Designing a nanobody against a DUF5672 protein

The target is a DUF5672 domain-containing protein from Bacteroidota, possibly just one domain of it.

Target sequence: MFFIFGINRKPIGKESRKIYRNGSEVNAIITIYRTYFELFFIPLIPLGKKYSIFIPHSDEYFEQNYFSKMPEDLLEICRDVGRKY

Starting nanobody sequence: QVQLQESGGGLVQAGGSLRLSCTTSGRTFSIRAMSWFRQAPGEEREFVGAIIGDLGLIYYADSVKGRFTISRDNAKNTFYLQMNSLKTEDTAVYYCAASKNDYISEGDGPYDYWGQGTQVTVSS

Backbone model:
């Protein structure tokens, strides 16, 4: 018998912010996620928040991911935006 | 969009060690889970272990617990399988697999990308 399990992130908010990047002010789109441990696609245990940030000007995308870390300065911006969620 | 390439296979004596590498290229930020599988001649493909990306949670098949270690080097986009205390029954083609979702399974269903495999042969 095969089990399917993992951690799913569900979007709970999206915010636009101006940030300072490479000598200029640019727009950033921050997505706030709630994460869940899921078994057979059923959310069983709510976990913490995760973030992604997209910077259209430079076509840069970062997310909190074990395989690809978000720069710390951008993560702090995401956390500040995410406080109200 | 994502390419996986295994390396590091070869011939090793029983009790020996070998480290496999799986190098990812392309849109690597889209990967959220990675796994190792193996397949011996005439057998079905067998799950070895996986990393779930959100927590870095590592999960192993019972047959390899305590002998194999999964790790990752983010700077090199490389996913490793360290194999110690090798046995002749570990002889197989080893595959790495990746998923765009944070789901893993001991079956092959959730995996979007597969490598071509690397042969590991354990002699007695």
């Amino acid at each position: 018998m095969f089990f399917i399990f993992g951690i799913n992130r569900k979007p709970i908010g999206k915010e636009s912010r101006k940030i300072y990047r490479n000598g200029s002010e640019v727009n950033a789109i921050i997505t706030i996620y709630r994460t869940y441990f899921e078994l057979f696609f059923i959310p069983l245990i709510p976990l913490g928040k995760k973030y992604s940030i997209f910077i259209p000007h430079s076509d840069e995308y970062f997310e909190q991911n074990y395989f690809s870390k978000m720069p710390e300065d951008l993560l702090e911006i995401c956390r500040d935006v995410g406080r109200k969620y | 969009q994502v390419q996986l390439q295994e390396s590091g296979g070869g011939l090793v004596q029983a009790g020996g060690s070998l480290r496999l590498s799986c190098t990812t290229s392309g849109r690597t930020f889209s990967i959220r889970a990675m796994s190792w599988f193996r397949q011996a001649p005439g057998e079905e493909r067998e799950f070895v272990g996986a990393i779930i990306g959100d927590l870095g949670l590592i999960y192993y098949a019972d047959s390899v617990k305590g002998r194999f270690t999964i790790s990752r080097d983010n700077a090199k986009n490389t996913f490793y399988l360290q194999m110690n205390s090798l046995k002749t029954e570990d002889t197989a083609v080893y595959y790495c697999a990746a998923s765009k979702n944070d789901y893993i399974s001991e079956g092959d269903g959730p995996y979007d990308y597969w490598g071509q495999g690397t042969q590991v042969t354990v002699s007695s």

Numbering is sequential along each chain, not by an antibody scheme. The site includes the target's largely hydrophobic N-terminal stretch, Met1 to Arg9, nearby residues such as Glu38, Phe41 and Lys50, and the segment from Glu63 to Ser68. All structures and binding changes here come from computer prediction rather than experiment. Each trial alters the template, meaning the best design so far.

Problem: What does the replacement L55V do in the binder's CDR2?

Solution: It is predicted to be neutral. Leucine and the shorter valine both rest against target Ile7. The template stays as it is.

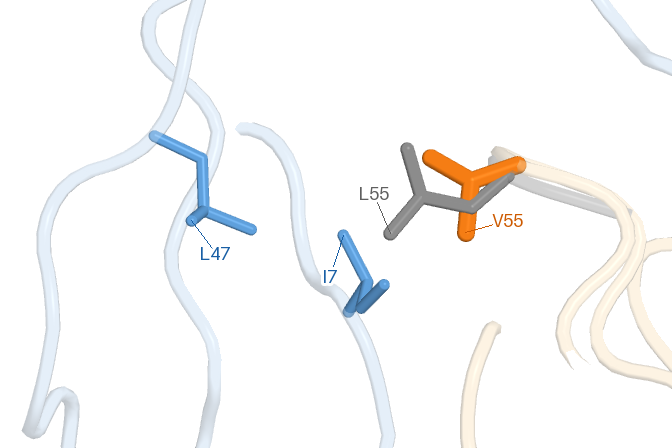
L55V beside target Ile7 and Leu47, with the old side chain in gray, the new one in orange and target residues in blue. Only one of the repeated predictions is pictured each time, with dashes for its possible hydrogen bonds; the description keeps to bonds found in a majority of the models.

Problem: How does D54F fare, one position earlier?

Solution: It is predicted to boost binding and enters the template. Aspartate touches target Ile7, forms a salt bridge with Arg9 and makes a backbone hydrogen bond to Lys50. Phenylalanine trades the polar links for packing against target Ile7, Thr35, Leu47 and Lys50, while binder Asp102 takes over pairing with Arg9. This patch seems to suit a hydrophobic ring.

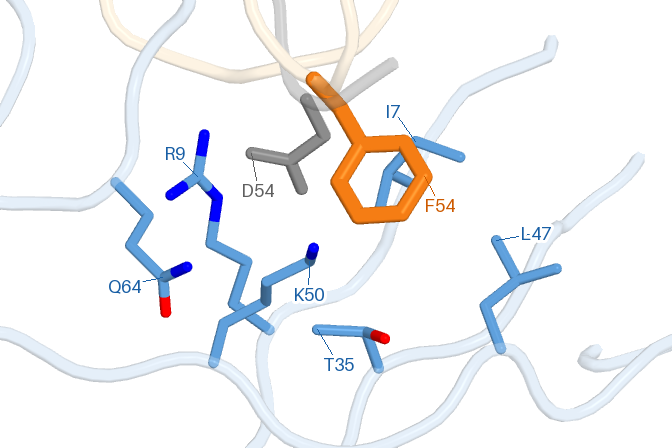
D54F among target Ile7, Arg9, Thr35, Leu47 and Lys50.

Problem: What happens when Y103F removes a hydroxyl from CDR3?

Solution: The change is predicted to be harmless, but is not carried forward. The hydrogen bond to target Glu38 disappears, yet the ring still lies against Phe5, Gly6, Glu38 and Phe41, suggesting that the hydroxyl is dispensable.

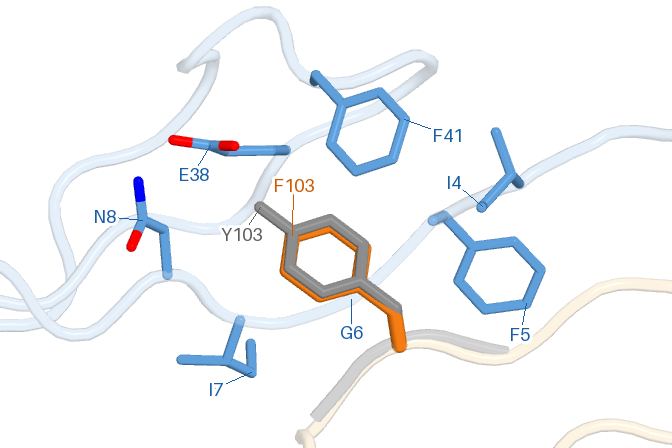
Y103F with target Ile4 through Asn8, Glu38 and Phe41.

Problem: What should we expect from I31P in CDR1?

Solution: It is expected to hurt and is dropped. Isoleucine touches target Phe67 and makes a backbone hydrogen bond to Asn65. Proline restricts the backbone and lacks an amide hydrogen, which might disturb the loop, but the variant cannot be placed reliably enough to tell.

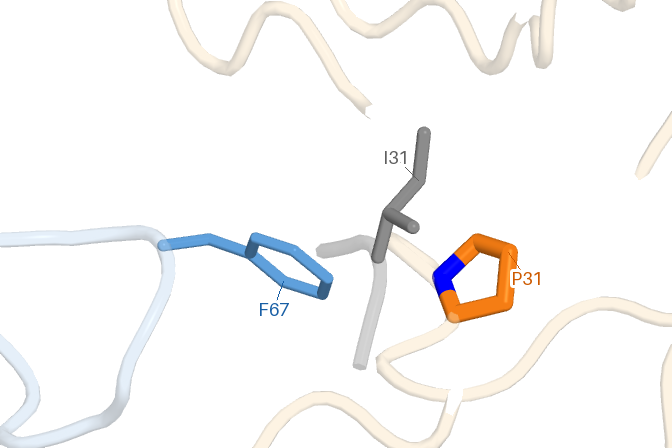
I31P near target Phe67.

Problem: How about E106M in CDR3?

Solution: This is predicted to diminish binding, so glutamate stays. It lies against target Phe2. The methionine variant has no dependable modelled position, leaving the cause open.

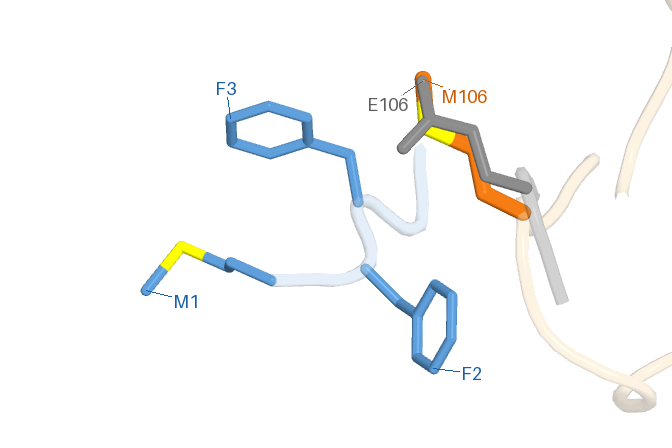
E106M beside target Met1, Phe2 and Phe3.

Problem: What follows from F29M in CDR1?

Solution: It is predicted to be neutral, and the template is unchanged. Both side chains contact target Tyr61, so a ring appears unnecessary there.

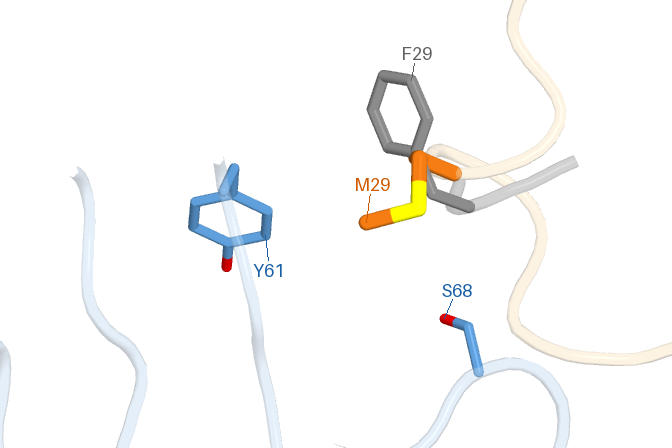
F29M with target Tyr61 and Ser68.

Problem: What does R32D+I51M+S105L do, with a replacement in each CDR?

Solution: The combination is predicted to be strongly deleterious and is discarded. In the template, binder Arg32 pairs with target Glu63, Ile51 meets target Tyr66 and Phe67, and Ser105 hydrogen-bonds to the backbone of target Phe3. No trustworthy complex emerges for the variant, and this trial cannot apportion blame.

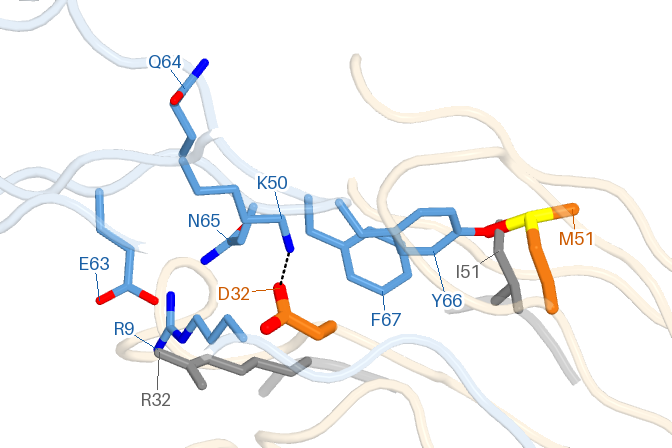
R32D+I51M with target Arg9, Lys50 and Glu63 through Phe67.

Problem: And S105V by itself?

Solution: The variant is expected to be a weaker binder, so serine remains. Valine has no hydroxyl to offer the backbone of target Phe3. That is a plausible cause, although the new contacts are too uncertain to read.

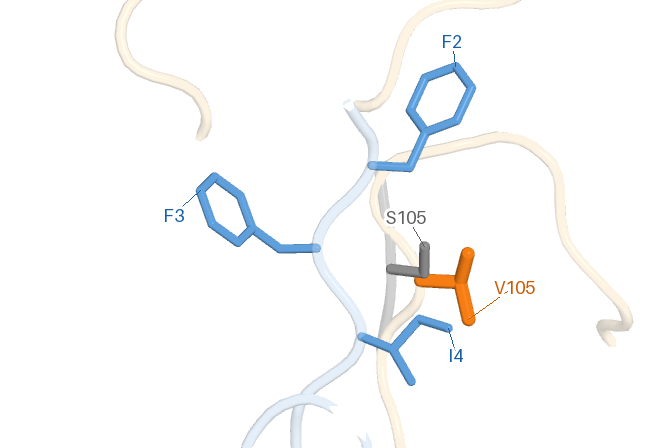
S105V beside target Phe2, Phe3 and Ile4.

Problem: What comes of adding a side chain to CDR2 with G53V?

Solution: It is expected to help, and the template adopts it. Valine packs against target Phe67, and the backbone hydrogen bond with target Tyr66 passes from binder position 53 to Phe54, which also gains target Arg9 and Asn65. These gains apparently outweigh binder Ile31 losing its contacts and Phe54 leaving target Thr35.

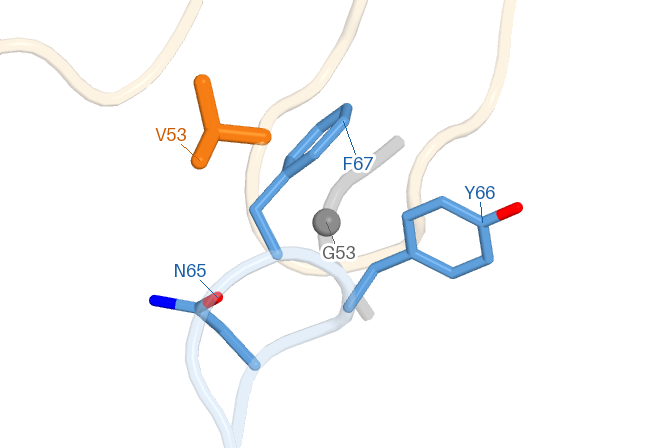
G53V near target Asn65, Tyr66 and Phe67.

Problem: What does R32D do alone?

Solution: It is predicted to diminish binding sharply and is rejected. Arginine sits near the like-charged target Arg9 but forms a salt bridge with Glu63. Aspartate puts a negative charge beside that glutamate, probably turning attraction into repulsion.

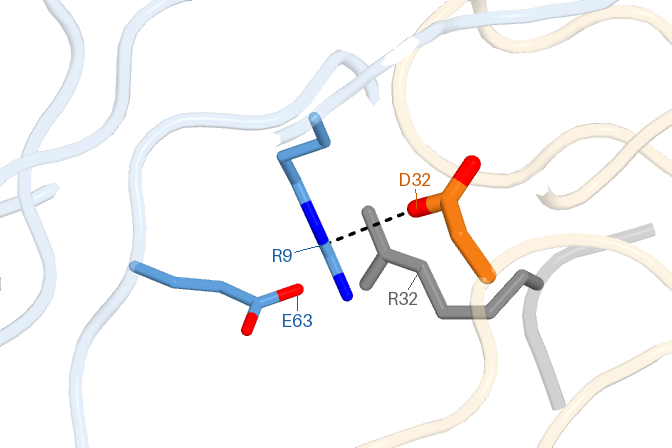
R32D with target Arg9 and Glu63.

Problem: How does I52L+E106D+P110E fare, spanning CDR2 and CDR3?

Solution: The set is predicted to be beneficial and becomes the template. Position 52 shifts from target Phe5 to Gly6. Where glutamate reaches target Phe2 and Phe3, Asp106 contacts Met1 too and hydrogen-bonds to the backbones of both phenylalanines. Glu110 touches target Ile4, whereas proline has no steady partner. Broader coverage of the N-terminus may explain the gain, but no single replacement can be credited.

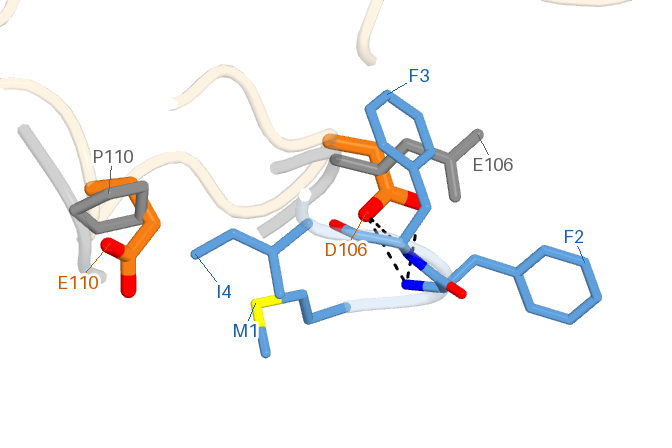
E106D+P110E along target Met1 through Ile4.

Problem: What about D102M+Y103R+S105Y, all in CDR3?

Solution: Together they are expected to hurt greatly, and none is kept. Met102 retains the backbone pairing with target Ile7 but loses the salt bridge to Arg9. Arg103 gains a salt bridge with target Glu38 but leaves Ile4, Phe5 and Gly6. Tyr105 touches target Phe2 and Phe3 without serine's hydrogen bond. Any of these losses could contribute.

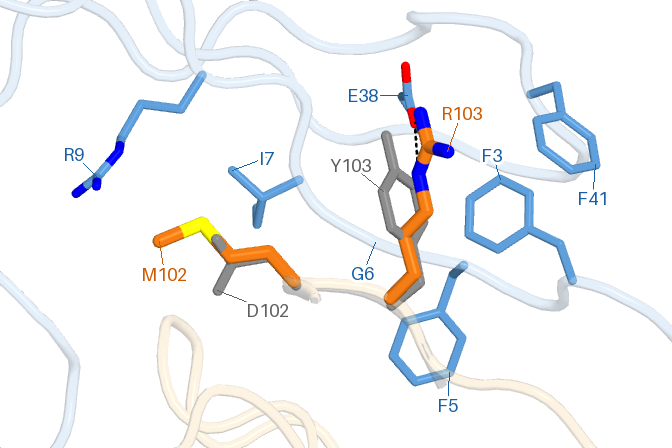
D102M+Y103R with target Phe5, Ile7, Arg9, Glu38 and Phe41.

Problem: Where does F54W+L57W+Y103T lead?

Solution: This design is expected to be a much weaker binder and is set aside. Trp54 keeps most of phenylalanine's partners but loses target Arg9, and position 57 moves from target Phe5 to Phe37. Of tyrosine's partners, Thr103 keeps only target Ile4. The missing ring is a suspect, though this trial does not isolate it.

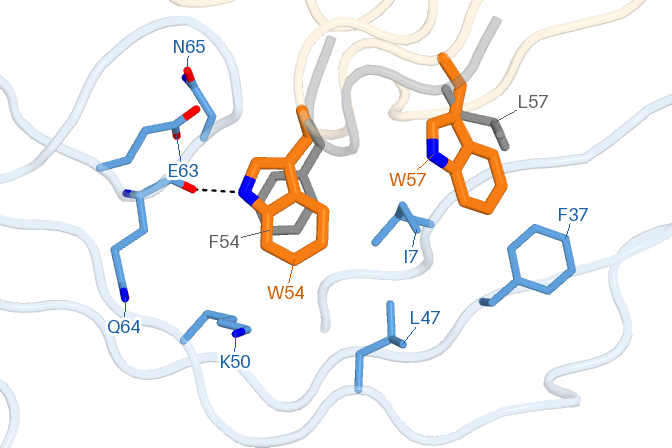
F54W+L57W with target Ile7, Phe37, Lys50, Gln64 and Asn65.

Problem: What does Y103G do on its own?

Solution: It is predicted to be very harmful, so tyrosine stays. Glycine only grazes target Phe3, Phe5 and Gly6, whereas tyrosine nestles against Ile4, Phe5, Gly6 and Phe41 and hydrogen-bonds to Glu38. Lost packing is the likely cause.

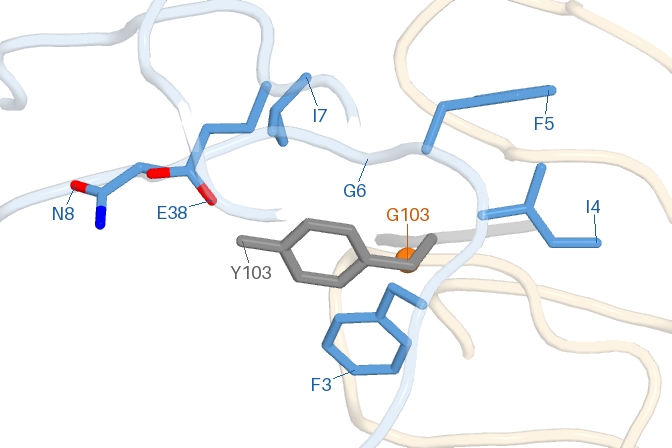
Y103G beside target Phe3 through Asn8 and Glu38.

Problem: And Y103S, which offers a hydroxyl on a small side chain?

Solution: It too is predicted to be strongly deleterious and is not adopted. Serine contacts only target Ile4. Given the neutral result for phenylalanine on an earlier template, the ring appears to be what matters.

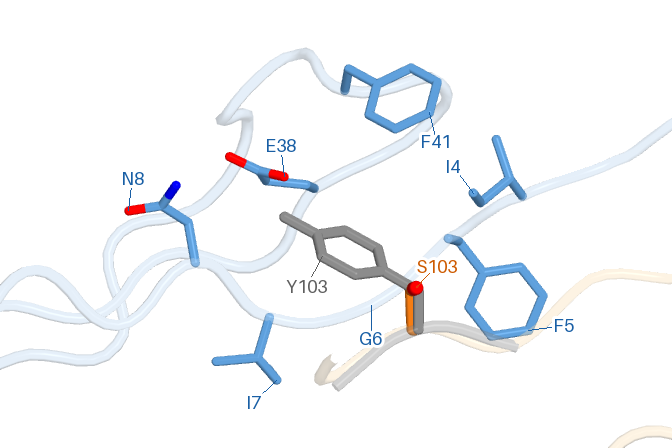
Y103S with target Ile4 through Asn8, Glu38 and Phe41.

Problem: What does G56V do at another CDR2 glycine?

Solution: It is predicted to diminish binding greatly, and the template holds. Glycine just brushes target Tyr66 and Phe67, while valine settles against Tyr66, so the contacts do not explain the result. Perhaps the loop needs a backbone shape that glycine adopts more easily.

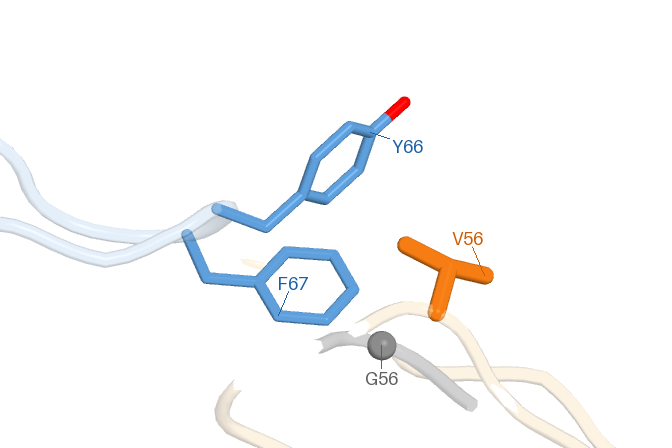
G56V near target Tyr66 and Phe67.

Problem: How does R32Y fare in CDR1?

Solution: It is expected to hurt, and arginine is retained. Tyrosine hydrogen-bonds to target Glu63 in place of the salt bridge. With aspartate's larger penalty, this suggests that positive charge is preferred here.

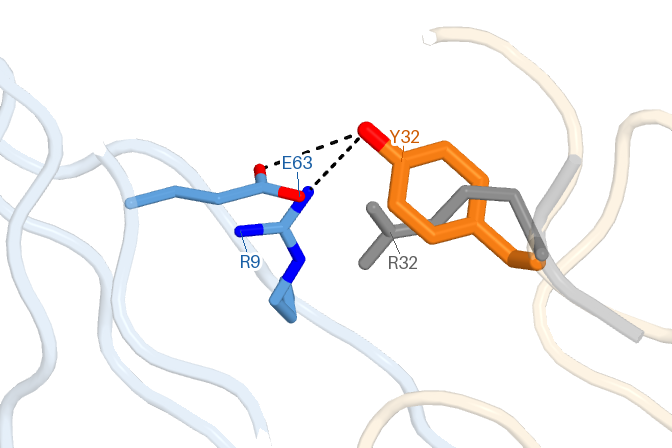
R32Y with target Arg9 and Glu63.

The best design overall carries I52L+G53V+D54F+E106D+P110E. It is expected to be a much stronger binder than the starting nanobody, although its modelled interface is only moderately confident.

Final sequence: QVQLQESGGGLVQAGGSLRLSCTTSGRTFSIRAMSWFRQAPGEEREFVGAILVFLGLIYYADSVKGRFTISRDNAKNTFYLQMNSLKTEDTAVYYCAASKNDYISDGDGEYDYWGQGTQVTVSS

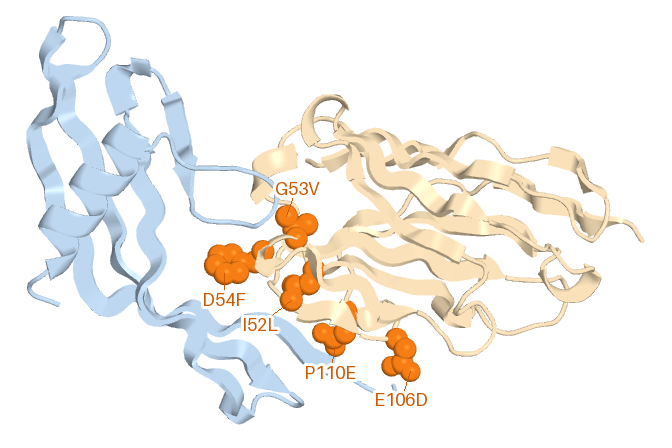
The whole final complex, with the target in pale blue, the binder in pale orange and side chains that differ from the start as orange spheres.

What does this target want from a binder? The predictions favor a CDR3 running along its N-terminal stretch, with binder Asp102 and Ile104 pairing backbone to backbone with target Ile7 and Phe5. They favor an aromatic ring at binder position 103 and serine's small hydroxyl side chain at 105. An acidic residue suits 106, though Asp106, Leu52 and Glu110 are supported only as a group.

Elsewhere, they favor a hydrophobic ring at binder position 54 against target Ile7 and Lys50, valine at 53 against target Phe67, and a positive charge at 32 facing target Glu63. They argue against proline at 31, aspartate or tyrosine at 32, valine at 56 or 105, small residues at 103, and methionine at 106.